# Designing a minibinder against ribosomal protein L29

The target was bacterial 50S ribosomal protein L29.

Target sequence: MARGWESKAIESQQDDAERKPAERSPLTPDERARLQQRAGLQLALAETQAQMGAACRPAHREMLKLRLDAIQDQLKDL

Starting binder sequence: QPFSELKDEFEAKKIAIKIIKQMFKINIKIQQIIIQLRPKEKKAKHHHKKGPEGEKIRILEKILKILQKILLKFAAAL

The predicted pose of the binder on its target:
Amino acid sequence: MARGWESKAIESQQDDAERKPAERSPLTPDERARLQQRAGLQLALAETQAQMGAACRPAHREMLKLRLDAIQDQLKDL
Amino acid sequence: QPFSELKDEFEAKKIAIKIIKQMFKINIKIQQIIIQLRPKEKKAKHHHKKGPEGEKIRILEKILKILQKILLKFAAAL
Repeated sequence: MARGWESKAIESQQDDAERKPAERSPLTPDERARLQQRAGLQLALAETQAQMGAACRPAHREMLKLRLDAIQDQLKDL
Repeated sequence: QPFSELKDEFEAKKIAIKIIKQMFKINIKIQQIIIQLRPKEKKAKHHHKKGPEGEKIRILEKILKILQKILLKFAAAL
């Protein structure tokens, strides 16, 4: 009664056949551009927040706050 | 009343802040264009390292420096 390897092989083959990722639709050019723009804005946001943590002068902090607001406004429009 | 015009100055500052935020939106869009161009510059096979993407990047970096100087001066004047 040594049929364990055959059951294991069937289970492995079924797992491979049913290991389906989510349906892969290629991104349209517009969807790709929007994702790239969002990623760029999120990077700029993180950089601005880091500069804000290091900035001491009030005028520099005000400039960074205005930049931060502009980034967030652009993210809302996406 | 000599200080009745402080309200008009306050409203003028609000308009200036909105303009500065629009200039930051342009600045950020230029940064994003540069980020998208750098990989294409490296992929371009040119033995002289003189590609159209490289020239665009240098021009855009000049514009970014000018914008940053202007924005810092305006933010300091607020």

Every structure and binding outcome here came from computational prediction, and nothing was measured.

## 1. F24R/K25N/Q32N/Q36G

All four substitutions fell in binder helix 1. The starting design had no reliable placement on the target, so the old residues had no assignable contacts. The variant's predicted binding underperformed the start. It also lacked a reliable placement, leaving the drop unexplained.

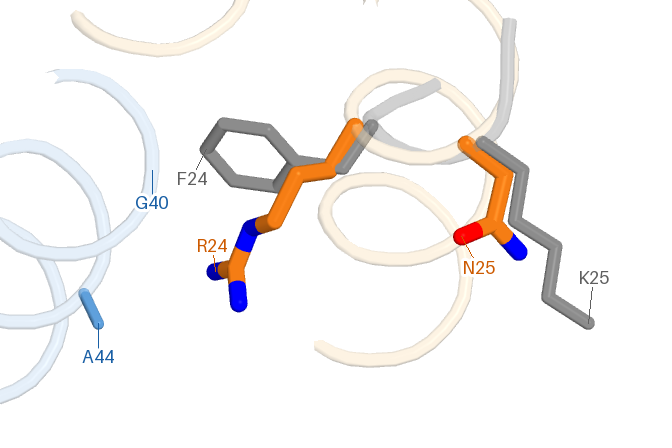
F24R and K25N near target G40 and A44, with the designs overlaid, old side chains gray, new ones orange and target residues blue. The close-ups each come from a single predicted structure, whose polar contacts are dashed; the text goes by what most predictions agree on, which may be fewer bonds.

## 2. L72V

L72V shortened a leucine with no known partners in binder helix 2. Predicted affinity for the target worsened. The complex remained too uncertain to show why.

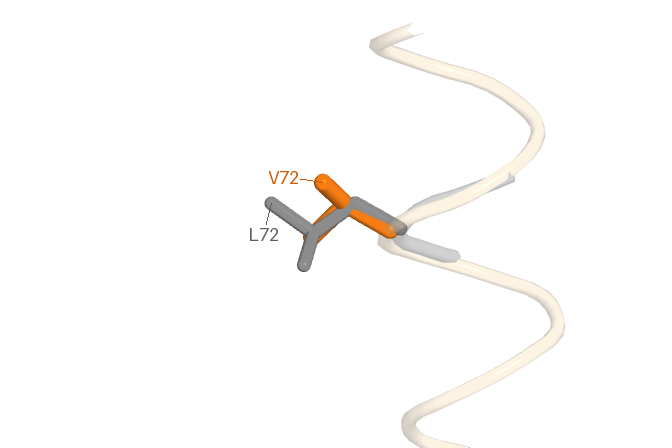
L72V with the designs overlaid and no target residue near enough to draw.

## 3. Q36D

Binder Q36, in helix 1, likewise had no defined contacts. Introducing Q36D lowered the predicted affinity. Aspartate tends to destabilize helices, but there was still no trustworthy interface to inspect.

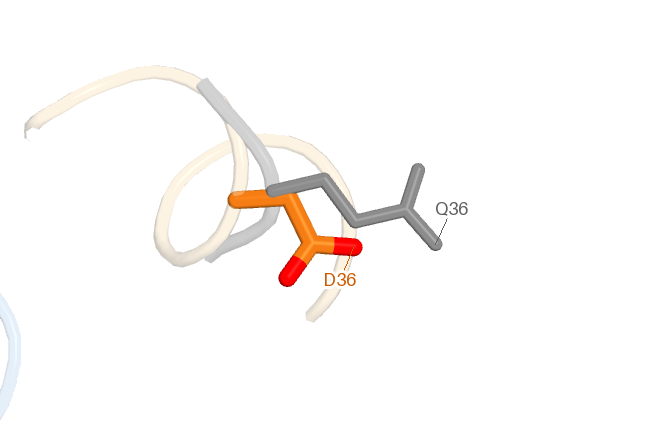
Q36D in an overlay of the designs, with no target residue in range.

## 4. N27S/A75V

This variant shortened N27 in binder helix 1 and enlarged A75 in helix 2, neither of which had established partners. Computed affinity increased relative to the start, making it the best design so far.

The binder now docked convincingly. S27 hydrogen-bonded to target R67, and V75 rested against target E62, M63 and L66. A short polar group and extra nonpolar surface could each have helped, but neither was tested alone.

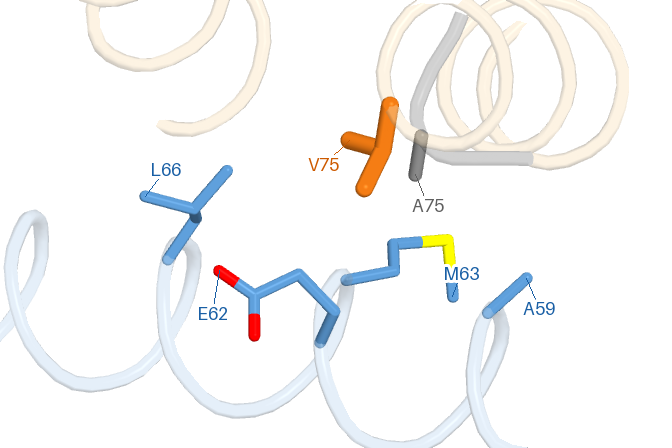
A75V beside target A59, E62, M63 and L66.

## 5. I35W/L72H

Binder I35, in helix 1, grazed target L43, while L72 lay against target A59 and M63. The I35W/L72H variant's predicted binding paralleled the best design so far, and it was not kept. W35 only brushed target Q36, and H72 only brushed target M63, so neither ring appeared to add useful packing.

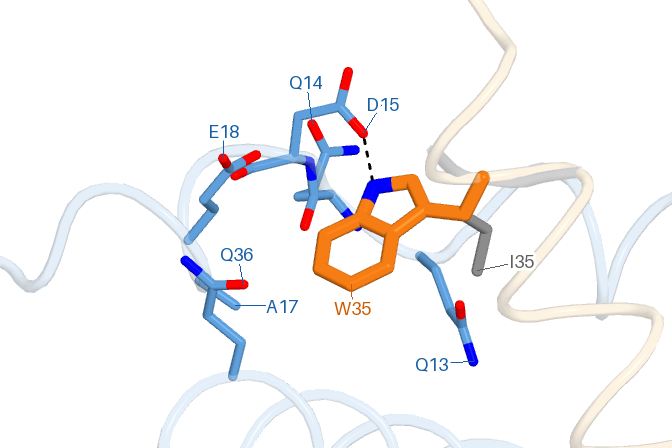
I35W in overlaid designs, with target Q13, Q14, D15, A17, E18 and Q36.

## 6. I28V

I28V trimmed a binder helix 1 residue that leaned on target I71. Predicted affinity worsened sharply, and the binder lost its defined placement. Valine is just one carbon smaller than isoleucine, which suggested that reaching the target's I71 took the longer side chain.

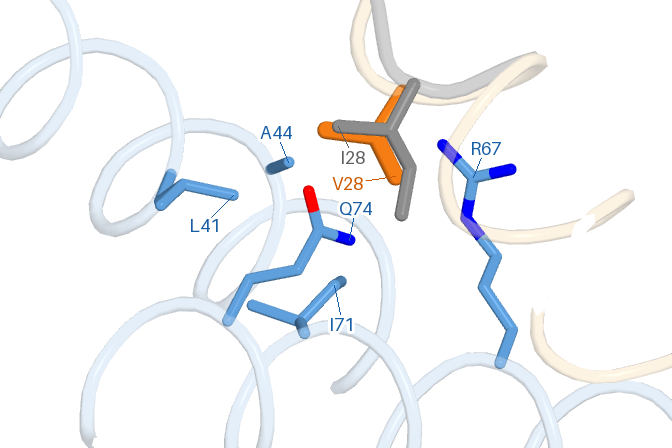
I28V in overlaid designs, among target L41, A44, R67, I71 and Q74.

## 7. L71F/A76L

In binder helix 2, L71 made glancing contact with target M63, as A76 did with target A59. Introducing L71F/A76L greatly lowered the expected affinity. No dependable binding mode remained. Added bulk may have pushed the helix away from the target, though either substitution could have been responsible.

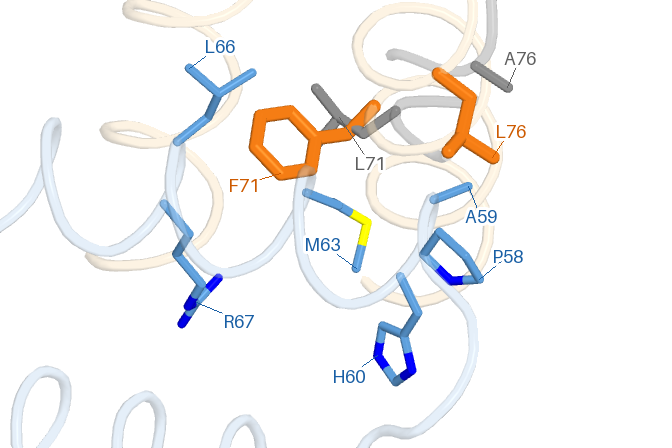
L71F and A76L in overlaid designs, near target P58, A59, H60, M63, L66 and R67.

## 8. L72M

Variant L72M replaced the binder leucine touching target A59 and M63. Modelled affinity roughly matched the best design so far, and leucine stayed. M72 only skimmed target M63, so this position seemed to tolerate a flexible side chain with lighter contact.

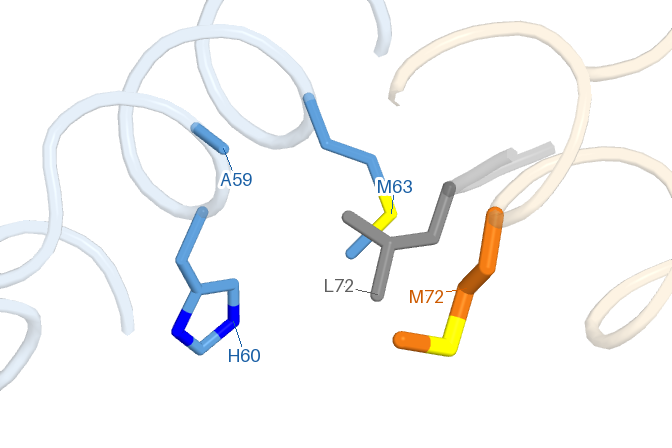
L72M next to target A59, H60 and M63.

## 9. K21Q/L71A

Binder K21, in helix 1, lay against target D69, and binder L71 just reached target M63. The K21Q/L71A variant's computed binding underperformed the best design so far, and its docking became uncertain. Losing a positive charge near the aspartate or losing leucine's nonpolar bulk might have mattered, but the effects could not be separated.

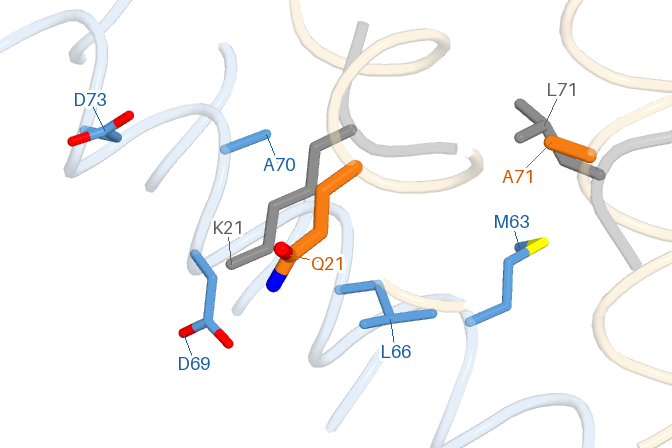
K21Q and L71A with target M63, L66, D69, A70 and D73.

## 10. I28L

I28L changed the shape, but not the size, of the binder residue against target I71. Predicted affinity improved, and the substitution was carried forward.

L28 contacted both A70 and I71 on the target. Binder Q32 also settled against target Q37 and hydrogen-bonded to its backbone. Leucine branches farther from the backbone than isoleucine, which probably let it cover this nonpolar patch better and seat the helix more snugly.

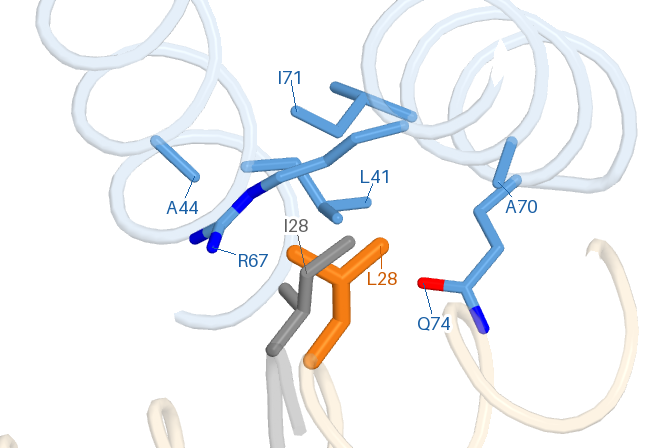
I28L among target L41, A44, R67, A70, I71 and Q74.

## 11. L72I

Binder L72 now sat against target H60 and M63. Introducing L72I kept the predicted affinity about level, and it was not adopted here.

I72 touched target A59, H60 and M63. Binder F24 gained contact with target A70, and binder Q68 hydrogen-bonded to target H60. Meanwhile, binder I20 and K25 lost contact with target L66 and Q74, respectively, and K21 lost a salt bridge to target D69. The gains and losses may have cancelled.

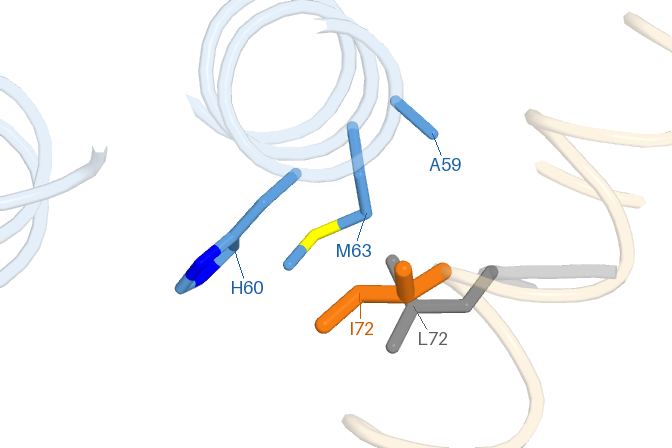
L72I alongside target A59, H60 and M63.

## 12. F24L

Variant F24L removed an aromatic ring in binder helix 1 that contacted target M63, L66 and R67. Computed affinity increased greatly, giving a new best design so far.

L24 retained target L66 and R67, and binder Q32 gained contact with target G40. Binder I20 and K25 eased away from target L66 and Q74, and K21's salt bridge to target D69 disappeared, so those interactions looked dispensable. The ring had probably been too bulky for the helix to sit at its most favorable angle.

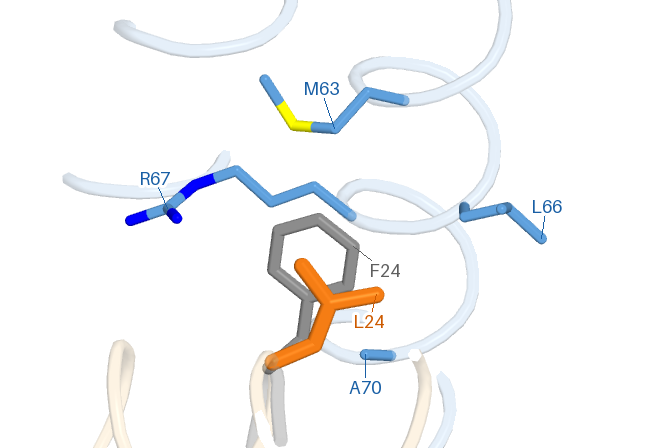
F24L against target M63, L66, R67 and A70.

## 13. L72F

Phenylalanine replaced binder L72, which still rested on target H60 and M63. The L72F variant's predicted binding fell far short of the best design so far, with no credible docked arrangement. Methionine and isoleucine had been tolerated in earlier backgrounds, so the likely problem was too little room for a large, rigid ring.

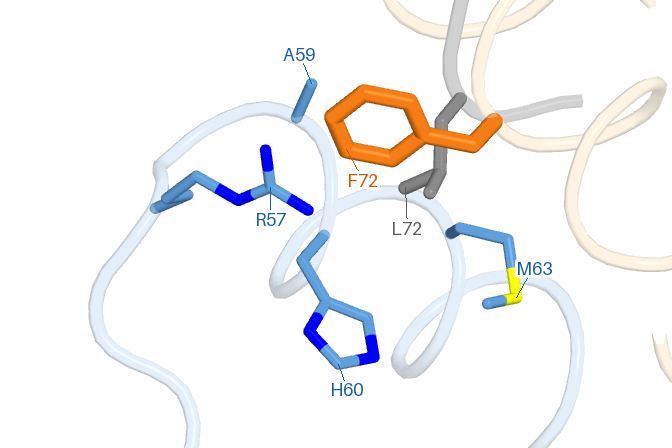
L72F near target R57, A59, H60 and M63.

## 14. I20E/L28F/Q31A/Q68R

In binder helix 1, I20 grazed target L66, L28 covered target A70 and I71, and Q31 hydrogen-bonded to target E47 and R67. In helix 2, Q68 touched target M63. With I20E/L28F/Q31A/Q68R, predicted affinity worsened severely.

The binder could no longer be placed reliably. New charges near nonpolar residues, crowding at position 28 and lost hydrogen bonds were all plausible causes.

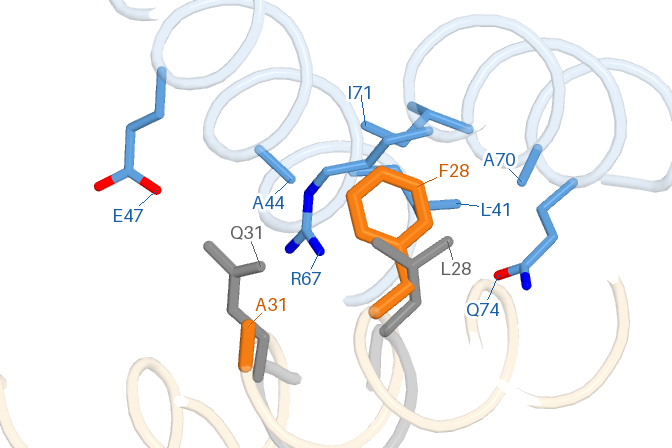
L28F and Q31A in overlaid designs, with target L41, A44, E47, R67, A70, I71 and Q74.

## 15. I35F/K40E/L64F/L72I

Binder I35 contacted target G40 and L43, and L72 contacted target H60 and M63. K40 in helix 1 and L64 in helix 2 had no consistent target partners. Introducing I35F/K40E/L64F/L72I raised the predicted affinity, and all four were kept.

F35 spread across target Q36, A39, G40 and L43, where the small alanine and glycine plausibly left room for a ring. F64 reached target R67, and aromatic rings often pair well with arginine. I72 added target A59, while E40 made no lasting contact. The phenylalanines were the likeliest contributors, since L72I alone had been neutral earlier, but neither was isolated.

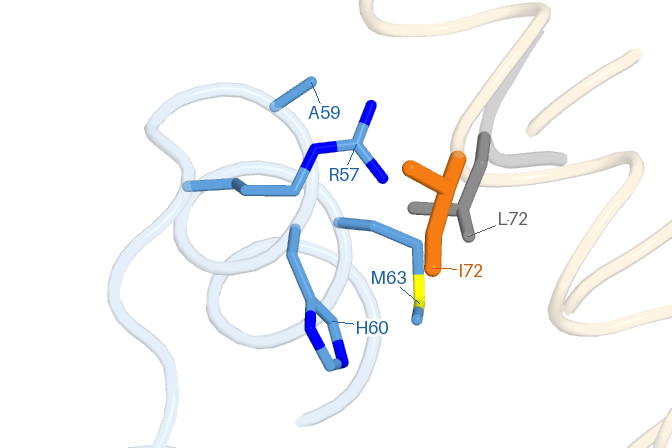
L72I with target R57, A59, H60 and M63.

## 16. L28F

Variant L28F enlarged the binder leucine nestled against target R67, A70 and I71. Modelled affinity decreased steeply relative to the best design so far, and the docking became unreliable. The site apparently could not hold a ring, which may also have been enough to explain variant 14.

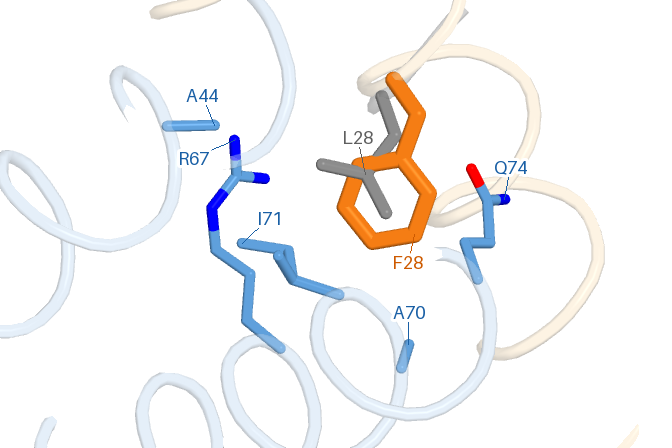
L28F among target A44, R67, A70, I71 and Q74.

## 17. L28I/Q31E/K56A/V75A

Binder L28 contacted target R67, A70 and I71, and Q31 hydrogen-bonded to target E47 and R67. In helix 2, K56 had no persistent partner, while V75 touched target A59, E62 and M63. The L28I/Q31E/K56A/V75A variant's expected binding underperformed the best design so far.

I28 lost target R67, A75 lost target A59, and A56 stayed uninvolved. E31 touched target A44 and formed a salt bridge with target R67, but sat near the negative charge of target E47. Repulsion and thinner packing may together have outweighed that bridge.

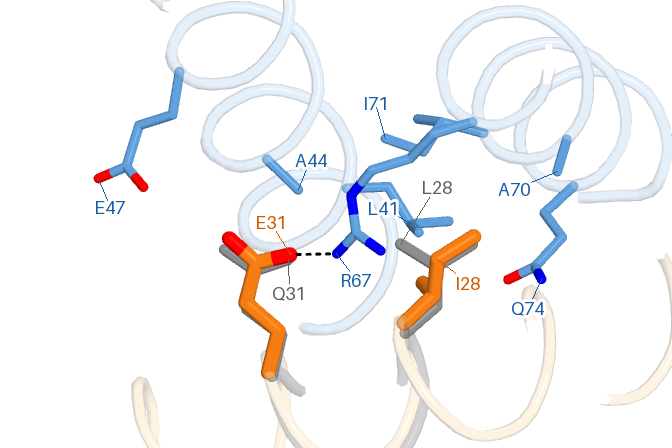
L28I and Q31E beside target L41, A44, E47, R67, A70, I71 and Q74.

## 18. L28D

L28D put a short acid where binder leucine met target R67, A70 and I71. Predicted affinity worsened drastically, and no well-defined complex emerged. Even with an arginine nearby, burying a charge against alanine and isoleucine was probably too costly.

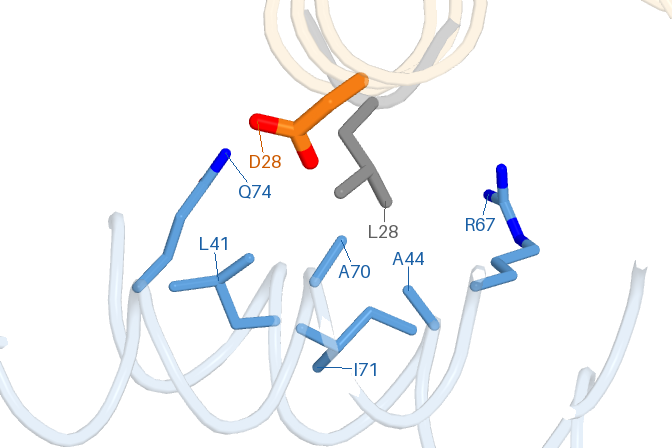
L28D in overlaid designs, near target L41, A44, R67, A70, I71 and Q74.

## 19. L24A

Binder L24 pressed against target L66 and R67. Introducing L24A lowered the computed affinity by a wide margin and left the binder's position uncertain. Alanine was presumably too short to fill a space that leucine had suited better than the larger phenylalanine.

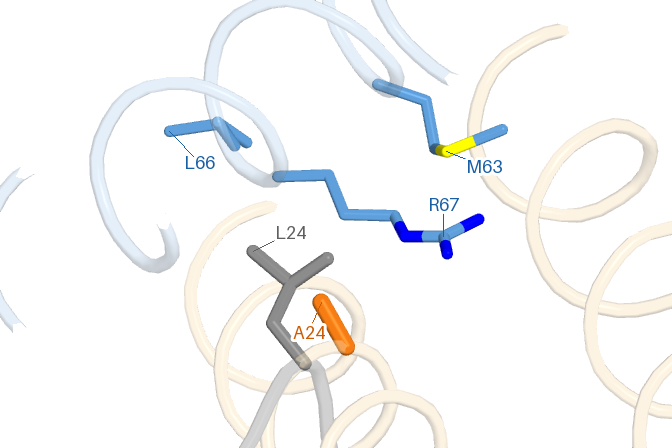
L24A next to target M63, L66 and R67.

## The best design and what the target wants

Variant 15 was the best overall, with far better predicted binding than the start and a confidently modelled interface. It carried F24L/N27S/I28L/I35F/K40E/L64F/L72I/A75V.

Final sequence: QPFSELKDEFEAKKIAIKIIKQMLKISLKIQQIIFQLRPEEKKAKHHHKKGPEGEKIRILEKIFKILQKILIKFVAAL

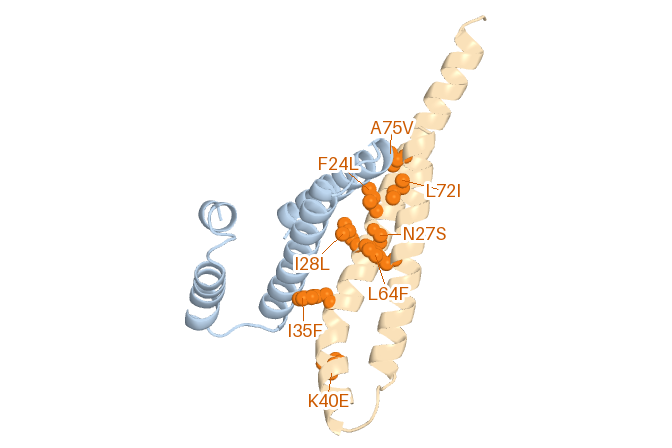
The whole final complex, with the target pale blue, the binder pale orange and side chains that differ from the start as orange spheres.

The predictions most clearly favored leucine at binder positions 24 and 28, against target L66, R67, A70 and I71. Both smaller and aromatic replacements fared worse at each, as did aspartate at 28.

Nearby, the favored design used neutral polar side chains. Binder S27 hydrogen-bonded to target R67, Q31 to target E47 and R67, and Q32 to the backbone of target Q37 and L41. Glutamine both donates and accepts hydrogen bonds, which probably suited the mixed charges facing position 31 better than an acid did.

The design also placed binder F35 over the target surface around G40, F64 against target R67, and I72 and V75 against target A59 and M63, though support for these came from combined substitutions. Position 72 accepted several medium-sized side chains, but the predictions argued against phenylalanine there, and against enlarging binder positions 71 and 76 together.